# Shaping a minibinder against Peroxin-7

A tryptophan, the bulkiest of the amino acids, sits in a strand of plant Peroxin-7, at a site it shares with phenylalanines and a rim of polar and charged residues. We follow a 72-residue minibinder modelled against this site.

Target sequence: MPVFKTPFNGYSVKFSPFYESRLAVATSQNFGILGNGRVHVIDLSPTSPVINEIIAYDTADGVYDVAWSESHDSVLVAAIADGSIKIYDTALPPQSNPLRSFKEHAREVHGLDYNPTRRDSFLSASWDDSVKLWTLDRPASIRTFREHAYCVYSASWNPKHADVFASASGDCTGMDPRAA

Starting binder: GRKYQPIIFKIDWDAPDLQDMPDSDLILKTIEIEFNDDGDEANTVVVGMMFDADGEYLFILASNGKIFIYPV

Structure prediction before any mutation:
């Protein structure tokens, strides 16, 4: 059984919707309390026991989630512990990445989900109690949802209804190492 | 106890005032899940949430192995 070990703690694994053997891994040092993050992009080979890392992206803060674009086969977004969302294009040289950084959330971004039916928008879930709706072609979020009274740790589109999503919120004191 | 509040939203992509609509107008369903602070649920948290492939149910997984299933 092949194993790929990341230097930092793993928080999320997502397969590309375009390349069946390609996946991204979100990692954070020290469980996101202090330290860096890293996004790993990995190709699996059915004919090789060796797991190949195509590229990795270092971040100043932890990474809690990743999501692949559903419309651009090399693009992914990463949820950063500093409240930013970073956009990467794996087809570009490393010095051209991140392509963009959205900095609207006031606290850790913990969840991301691209719309699998419209393929042009994604959701972010943050410990700032909000969900935001985004497209990559705008400089700012389309809308902020603030109905939750507590940290939002997940937001997910309905896979069959392009206009329906669920978000999950809860008292994050046990999940947020800084909230103690 | 620890409380978790999944919400199911429905947005109108064609609404000209989507960014200005109250959240309450976009809610299809609010779900509440509470764990006890002692016993087998003392450290229990929600660890996953996902729709089924047909989008008819929302599954919520707790760290103690419970799975909650809600119709959409």
């Amino acid at each position: 059984m092949p194993v790929f070990k990341t230097p930092f703690n793993g928080y999320s694994v997502k397969f590309s919707p375009f390349y069946e053997s390609r996946l991204a891994v979100a990692t954070s040092q020290n469980f996101g309390i202090l330290g860096n993050g890293r996004v790993h992009v990995i190709d699996l080979s059915p004919t090789s026991p060796v797991i190949n890392e195509i590229i990795a992206y270092d971040t100043a803060d932890g990474v809690y989630d990743v999501a692949w674009s559903e419309s651009h086969d090399s693009v992914l977004v990463a949820a950063i512990a500093d409240g930013s969302i970073k956009i990467y294009d794996t087809a570009l040289p490393p010095q051209s990445n991140p392509l963009r950084s959205f900095k609207e959330h006031a606290r850790e971004v913990h969840g991301l989900d691209y719309n699998p039916t419209r393929r042009d928008s994604f959701l972010s879930a943050s410990w700032d109690d909000s969900v935001k709706l985004w497209t990559l072609d705008r400089p700012a979020s389309i809308r902020t949802f603030r109905e939750h009274a507590y940290c939002v740790y997940s937001a997910s589109w309905n896979p069959k209804h392009a206009d329906v999503f669920a978000s999950a919120s809860g008292d994050c004191t046990g999940m947020d190492p800084r909230a103690a | 106890g620890r409380k978790y509040q999944p919400i199911i939203f429905k947005i109108d992509w064609d609404a000209p005032d989507l960014q200005d609509m109250p959240d309450s107008d976009l809610i299809l369903k609010t779900i509440e899940i509470e764990f006890n602070d002692d016993g087998d649920e003392a450290n229990t948290v929600v660890v996953g949430m996902m729709f089924d492939a047909d989008g008819e149910y929302l599954f919520i997984l707790a760290s103690n192995g419970k799975i909650f299933i809600y119709p959409v």

All structures and effects here come from calculation, with no experimental measurement. Every residue mentioned with a number above 100 belongs to the target, and the rest belong to the binder.

In the starting model, the binder's first strand runs along the target, and backbone hydrogen bonds link the binder to Asp163, Phe165, Ser167, Ser169 and Asp171. The target's tryptophan, Trp157, meets the binder's Ile11, Trp13 and Phe51. Each variant is built on the running best and compared with it, beginning with this design.

## p.Arg2Asn

This swap is predicted to diminish binding, so it is dropped. Arg2, in the first strand, only grazes Asp171, Thr173 and Gly174, and asparagine makes no stable contact. Nearby, Gln5 loses its hydrogen bonds to His148 and Ser169. A long, positive side chain may help settle this end of the strand beside acidic Asp171.

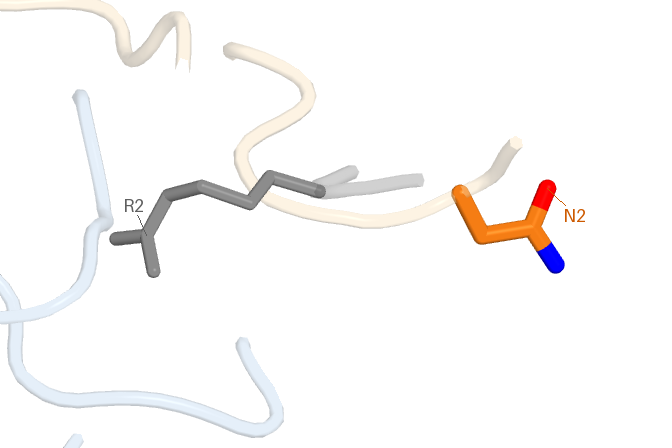
The p.Arg2Asn swap, with the old binder overlaid on the new pose, the old side chain gray and the new one orange; target residues, blue in close-ups, are too distant to appear. Dashes in these pictures mark polar contacts in a single prediction; a bond that most other predictions lack is treated as absent in the text.

## p.Ile27Glu/p.Gly55Ala

Predicted affinity falls sharply with this pair of loop swaps, and the starting design stays. Ile27 rests against Glu147, whereas glutamate loses that contact, plausibly through repulsion between like charges. Ala55 touches Pro159 and Lys160 but gives up the backbone hydrogen bond from Gly55 to Asn158. Gln5 again loses its bonds. Either swap, or both, could be responsible.

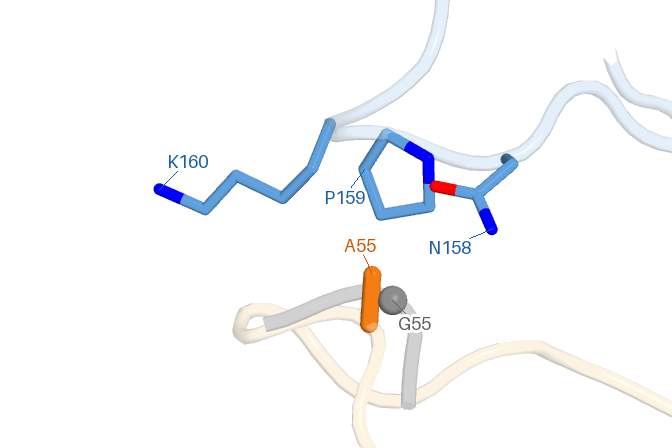
The p.Gly55Ala swap with target Asn158, Pro159 and Lys160.

## p.Ile11Val

The calculation is indifferent to this swap, which is not kept. Just past the first strand, Ile11 lies against Phe145, Trp157 and Asp163. The smaller valine keeps Trp157 and the backbone bond to Asp163, and trades the other packing for Phe165. Either branched hydrophobic residue seems to suit this aromatic patch.

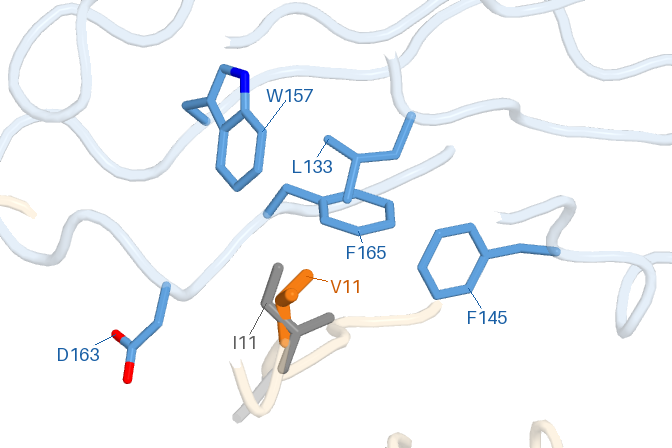
The p.Ile11Val swap with target Leu133, Phe145, Trp157, Asp163 and Phe165.

## p.Pro22Gln/p.Ala53Gln

Predicted binding holds steady, and neither swap is retained. Both positions lie in loops at the fringe of the interface. Before and after, residue 22 merely brushes Arg143, while residue 53 brushes Pro159 and Lys160.

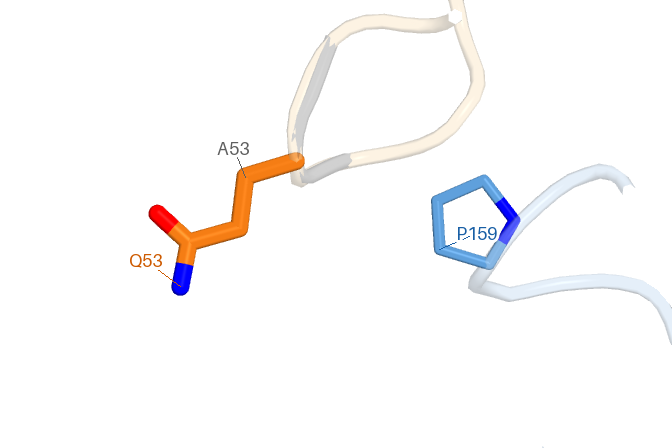
The p.Ala53Gln swap beside target Pro159.

## p.Ala53Asp

Aspartate here leaves predicted affinity about level, and Ala53 stays. A negative charge near Lys160 might look useful, but no salt bridge forms and the contact remains glancing. The loop apparently tolerates small, polar and acidic side chains alike.

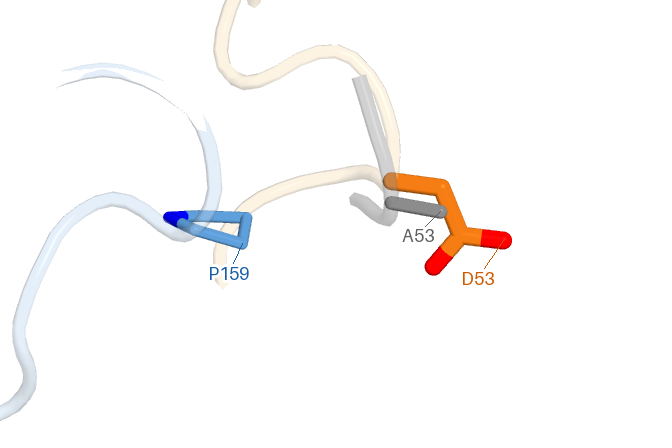
The p.Ala53Asp swap beside target Pro159.

## p.Gln5Lys

This variant is neither favored nor disfavored by the calculation, so the running best stands. In the first strand, Gln5 makes backbone hydrogen bonds with His148 and Ser169, while lysine only skims these residues and Ser167. Since the bonds can go without an evident penalty, their loss alone probably does not explain the earlier declines.

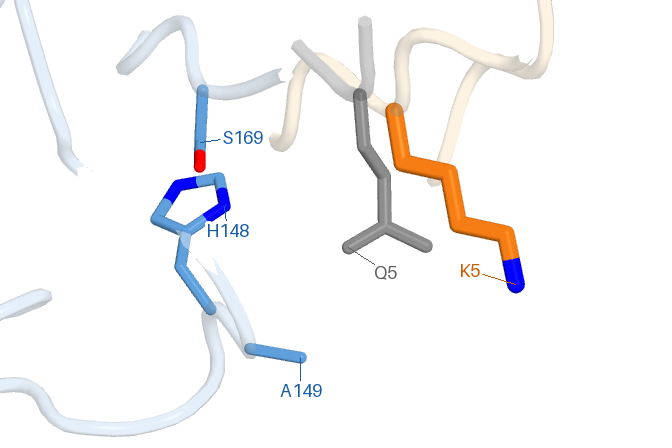
The p.Gln5Lys swap with target His148, Ala149 and Ser169.

## p.Asn36Lys

The calculation favors this swap, and the variant becomes the running best. Neither asparagine nor lysine at this loop position has a lasting contact with the target. Elsewhere, Gln5 gains packing against Tyr150 and Ile7 adds a backbone hydrogen bond to Ser167, while Val46 loses its packing on Tyr153. The benefit appears indirect, and the contacts do not reveal how it arises.

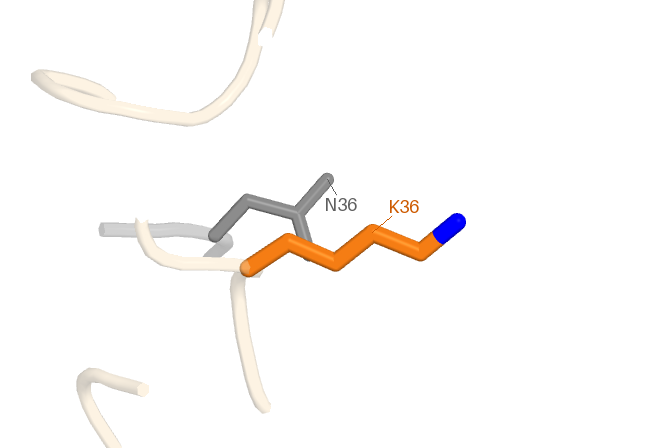
The p.Asn36Lys swap, with no target residue near enough to draw.

## p.Pro6His

Predicted affinity rises, and His6 joins Lys36 in the running best. Pro6, in the first strand, hardly reaches Ser167 and Ser169, whereas histidine settles against Ala168. Its neighbor Gln5 now packs against His148 and gains a hydrogen bond to it, though Gln5 leaves Tyr150, Tyr4 leaves Tyr153 and Lys3 loses its backbone bond to Asp171.

Proline lacks an amide hydrogen and restricts the backbone, making it an awkward strand residue. Histidine may both relieve that constraint and cover the small Ala168 side chain.

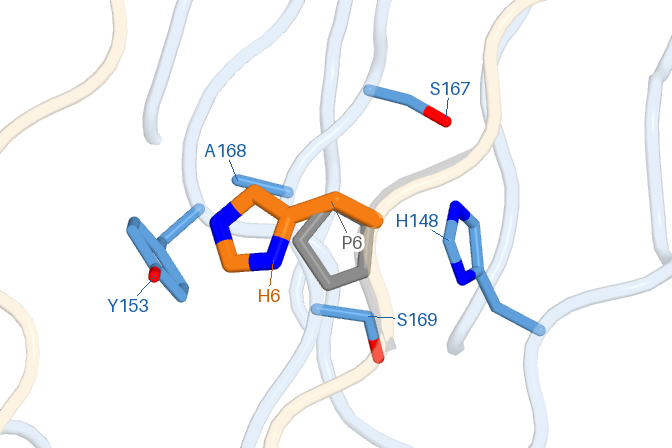
The p.Pro6His swap with target His148, Tyr153, Ser167, Ala168 and Ser169.

## p.Ile8Leu/p.Met49Ile

Together these swaps are disfavored by the calculation, and both are discarded. Leu8 packs on Ala166, which Ile8 scarcely touches. In the third strand, however, Met49 spans Ser154, Ala166, Ser167 and Ala168, and isoleucine reaches only the alanines. Ile11 also loses packing on Asp163, and Phe51 on Phe165, despite gains near the binder's amino terminus. Flexible methionine may cover these small residues better, but the swaps are not tested separately.

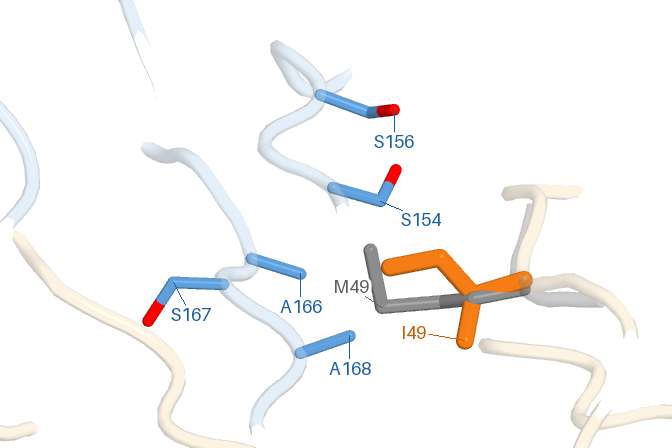
The p.Met49Ile swap with target Ser154, Ser156, Ala166, Ser167 and Ala168.

## p.Gly1Ser/p.Phe68Tyr

No clear change in binding is predicted, and the pair is set aside. Neither the terminal residue nor position 68, in the fifth strand, engages the target in either form. Lys3 recovers its backbone bond to Asp171 without apparent benefit.

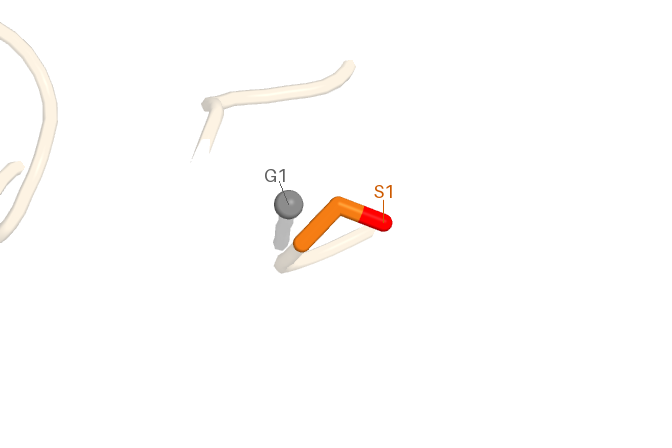
The p.Gly1Ser swap from the variant with p.Phe68Tyr, with no target residue in range.

## p.Gly1Ser

On its own, serine is also neutral in the calculation, and the running best is unchanged. Like glycine, it has no steady hold on the target. The bond from Lys3 to Asp171 and the packing of Tyr4 on Tyr153 both return, suggesting that these peripheral contacts count for little.

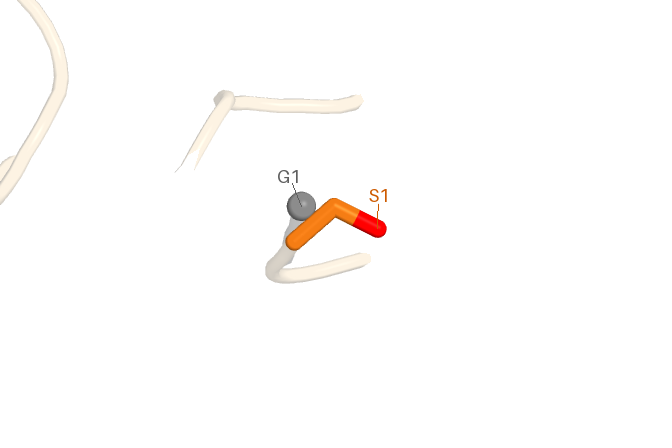
The p.Gly1Ser swap alone, with no target residue in range.

## p.Gly1Ser/p.Phe59Lys

This combination is predicted to boost binding, and both swaps enter the running best. Neither position makes a stable target contact before or after, although Gln5 gains a hydrogen bond to the backbone of Ala149. Since Ser1 alone is neutral, the gain probably comes from Lys59, in the fourth strand, or from the pairing. The contacts offer no direct explanation.

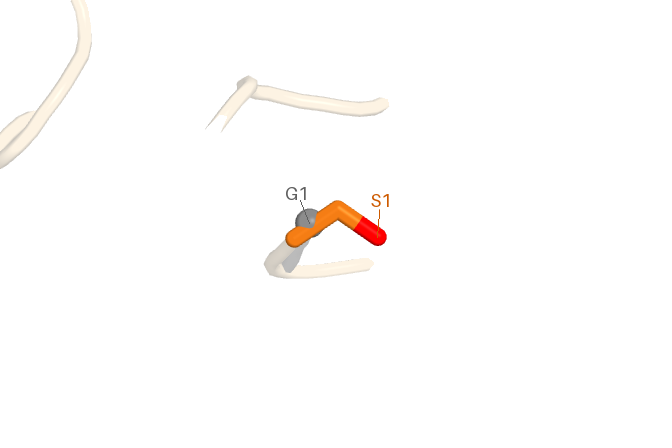
The p.Gly1Ser swap from the variant with p.Phe59Lys, with no target residue in range.

## p.Gln5Glu/p.Ile11Val

Predicted affinity barely moves, so Gln5 and Ile11 remain. Glutamate, similar in shape to glutamine, preserves the packing on His148 and the hydrogen bonds to His148, Ala149 and Ser169. Val11 again trades packing on Phe145 and Asp163 for Phe165, and Trp13 picks up Ser121. Position 5 seems to accept either charge.

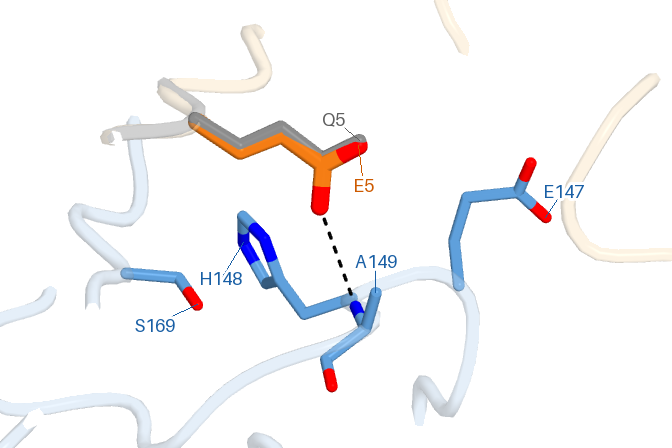
The p.Gln5Glu swap with target Glu147, His148, Ala149 and Ser169.

## p.Met21Lys

The calculation finds little to choose between these residues, and methionine stays. This loop position bonds to Arg143 through its backbone, which lysine does equally well. New contacts from Leu18 and Gln19 to Ile142, and from Phe9 to Glu147, may offset those lost by Lys3, Gln5 and Asp23.

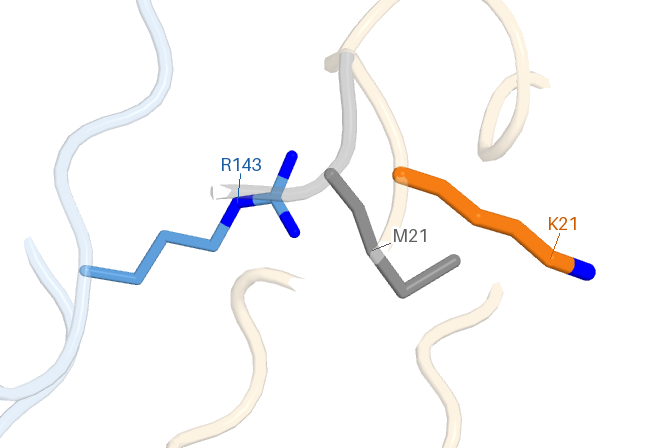
The p.Met21Lys swap beside target Arg143.

## p.Val46Ile

Modelled binding is essentially unchanged, and the swap is not adopted. In the running best, Val46 sits in a loop just within reach of Tyr153. Isoleucine's extra carbon brings no firmer contact.

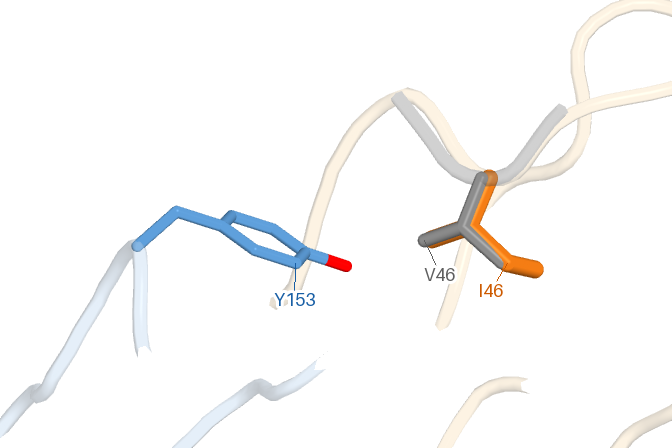
The p.Val46Ile swap beside target Tyr153.

## p.Phe9Glu/p.Phe51Leu

This variant is strongly disfavored by the calculation and is not carried forward. It yields no reliable bound model, so its new contacts cannot be described. In the running best, Phe9 lies against Phe145 and Phe165 and pairs with the Phe165 backbone. Phe51, in the third strand, covers Trp157, Asn158, Pro159, Phe165 and Ala166. Burying a charge among aromatic rings is usually costly, and leucine offers less surface than phenylalanine. Either change could undermine the interface.

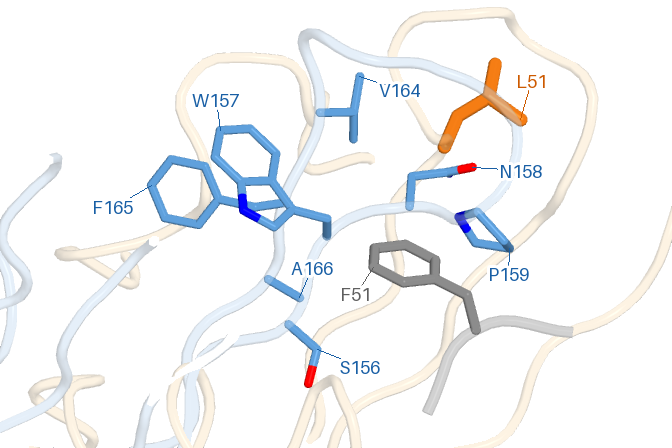
The p.Phe51Leu swap, overlaid on the earlier design's pose, with target residues including Trp157, Asn158, Pro159, Phe165 and Ala166.

## The resulting design

The best design overall carries p.Gly1Ser/p.Pro6His/p.Asn36Lys/p.Phe59Lys. Its predicted binding is far stronger than that of the starting design, and its interface is modelled with confidence.

Final binder: SRKYQHIIFKIDWDAPDLQDMPDSDLILKTIEIEFKDDGDEANTVVVGMMFDADGEYLKILASNGKIFIYPV

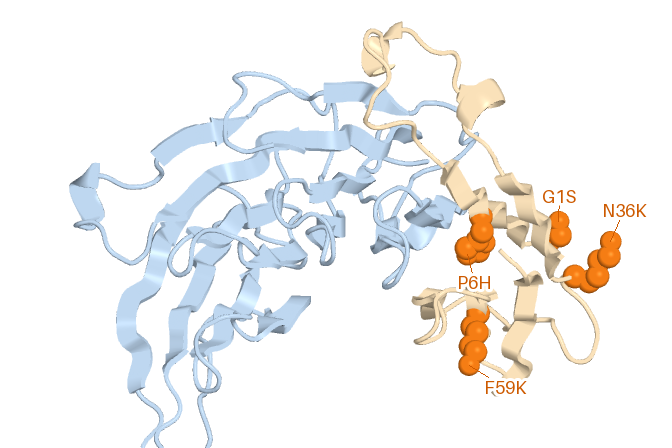
The final complex, with the target pale blue, the binder pale orange and the side chains that differ from the start as orange spheres.

## What this target wants

The predictions favor a binder strand that pairs with the target backbone from Asp163 to Ser169, with histidine preferred to proline at position 6. Hydrophobic side chains appear to carry the center: aromatic Phe9 and Phe51, isoleucine or valine at 11, and Trp13, gathered around the target's Phe145, Trp157 and Phe165. Flexible Met49, together with Leu58, covers the small residues around Ala166.

At the rim, the models retain a salt bridge from Asp23 to Arg143, Ile27 against Glu147, and the backbone bond from Gly55 to Asn158. Trp13, Asp23 and Leu58 are never varied, so their roles rest on contacts alone. Away from the interface, the predictions favor lysine at 36 and probably at 59, while positions 5, 21, 22, 46 and 53 tolerate the swaps tried.

The calculations argue against replacing Arg2 with asparagine. They also urge caution with acidic residues at 9 or 27, leucine at 8 or 51, isoleucine at 49 and alanine at 55, although each of these is seen only as part of a pair.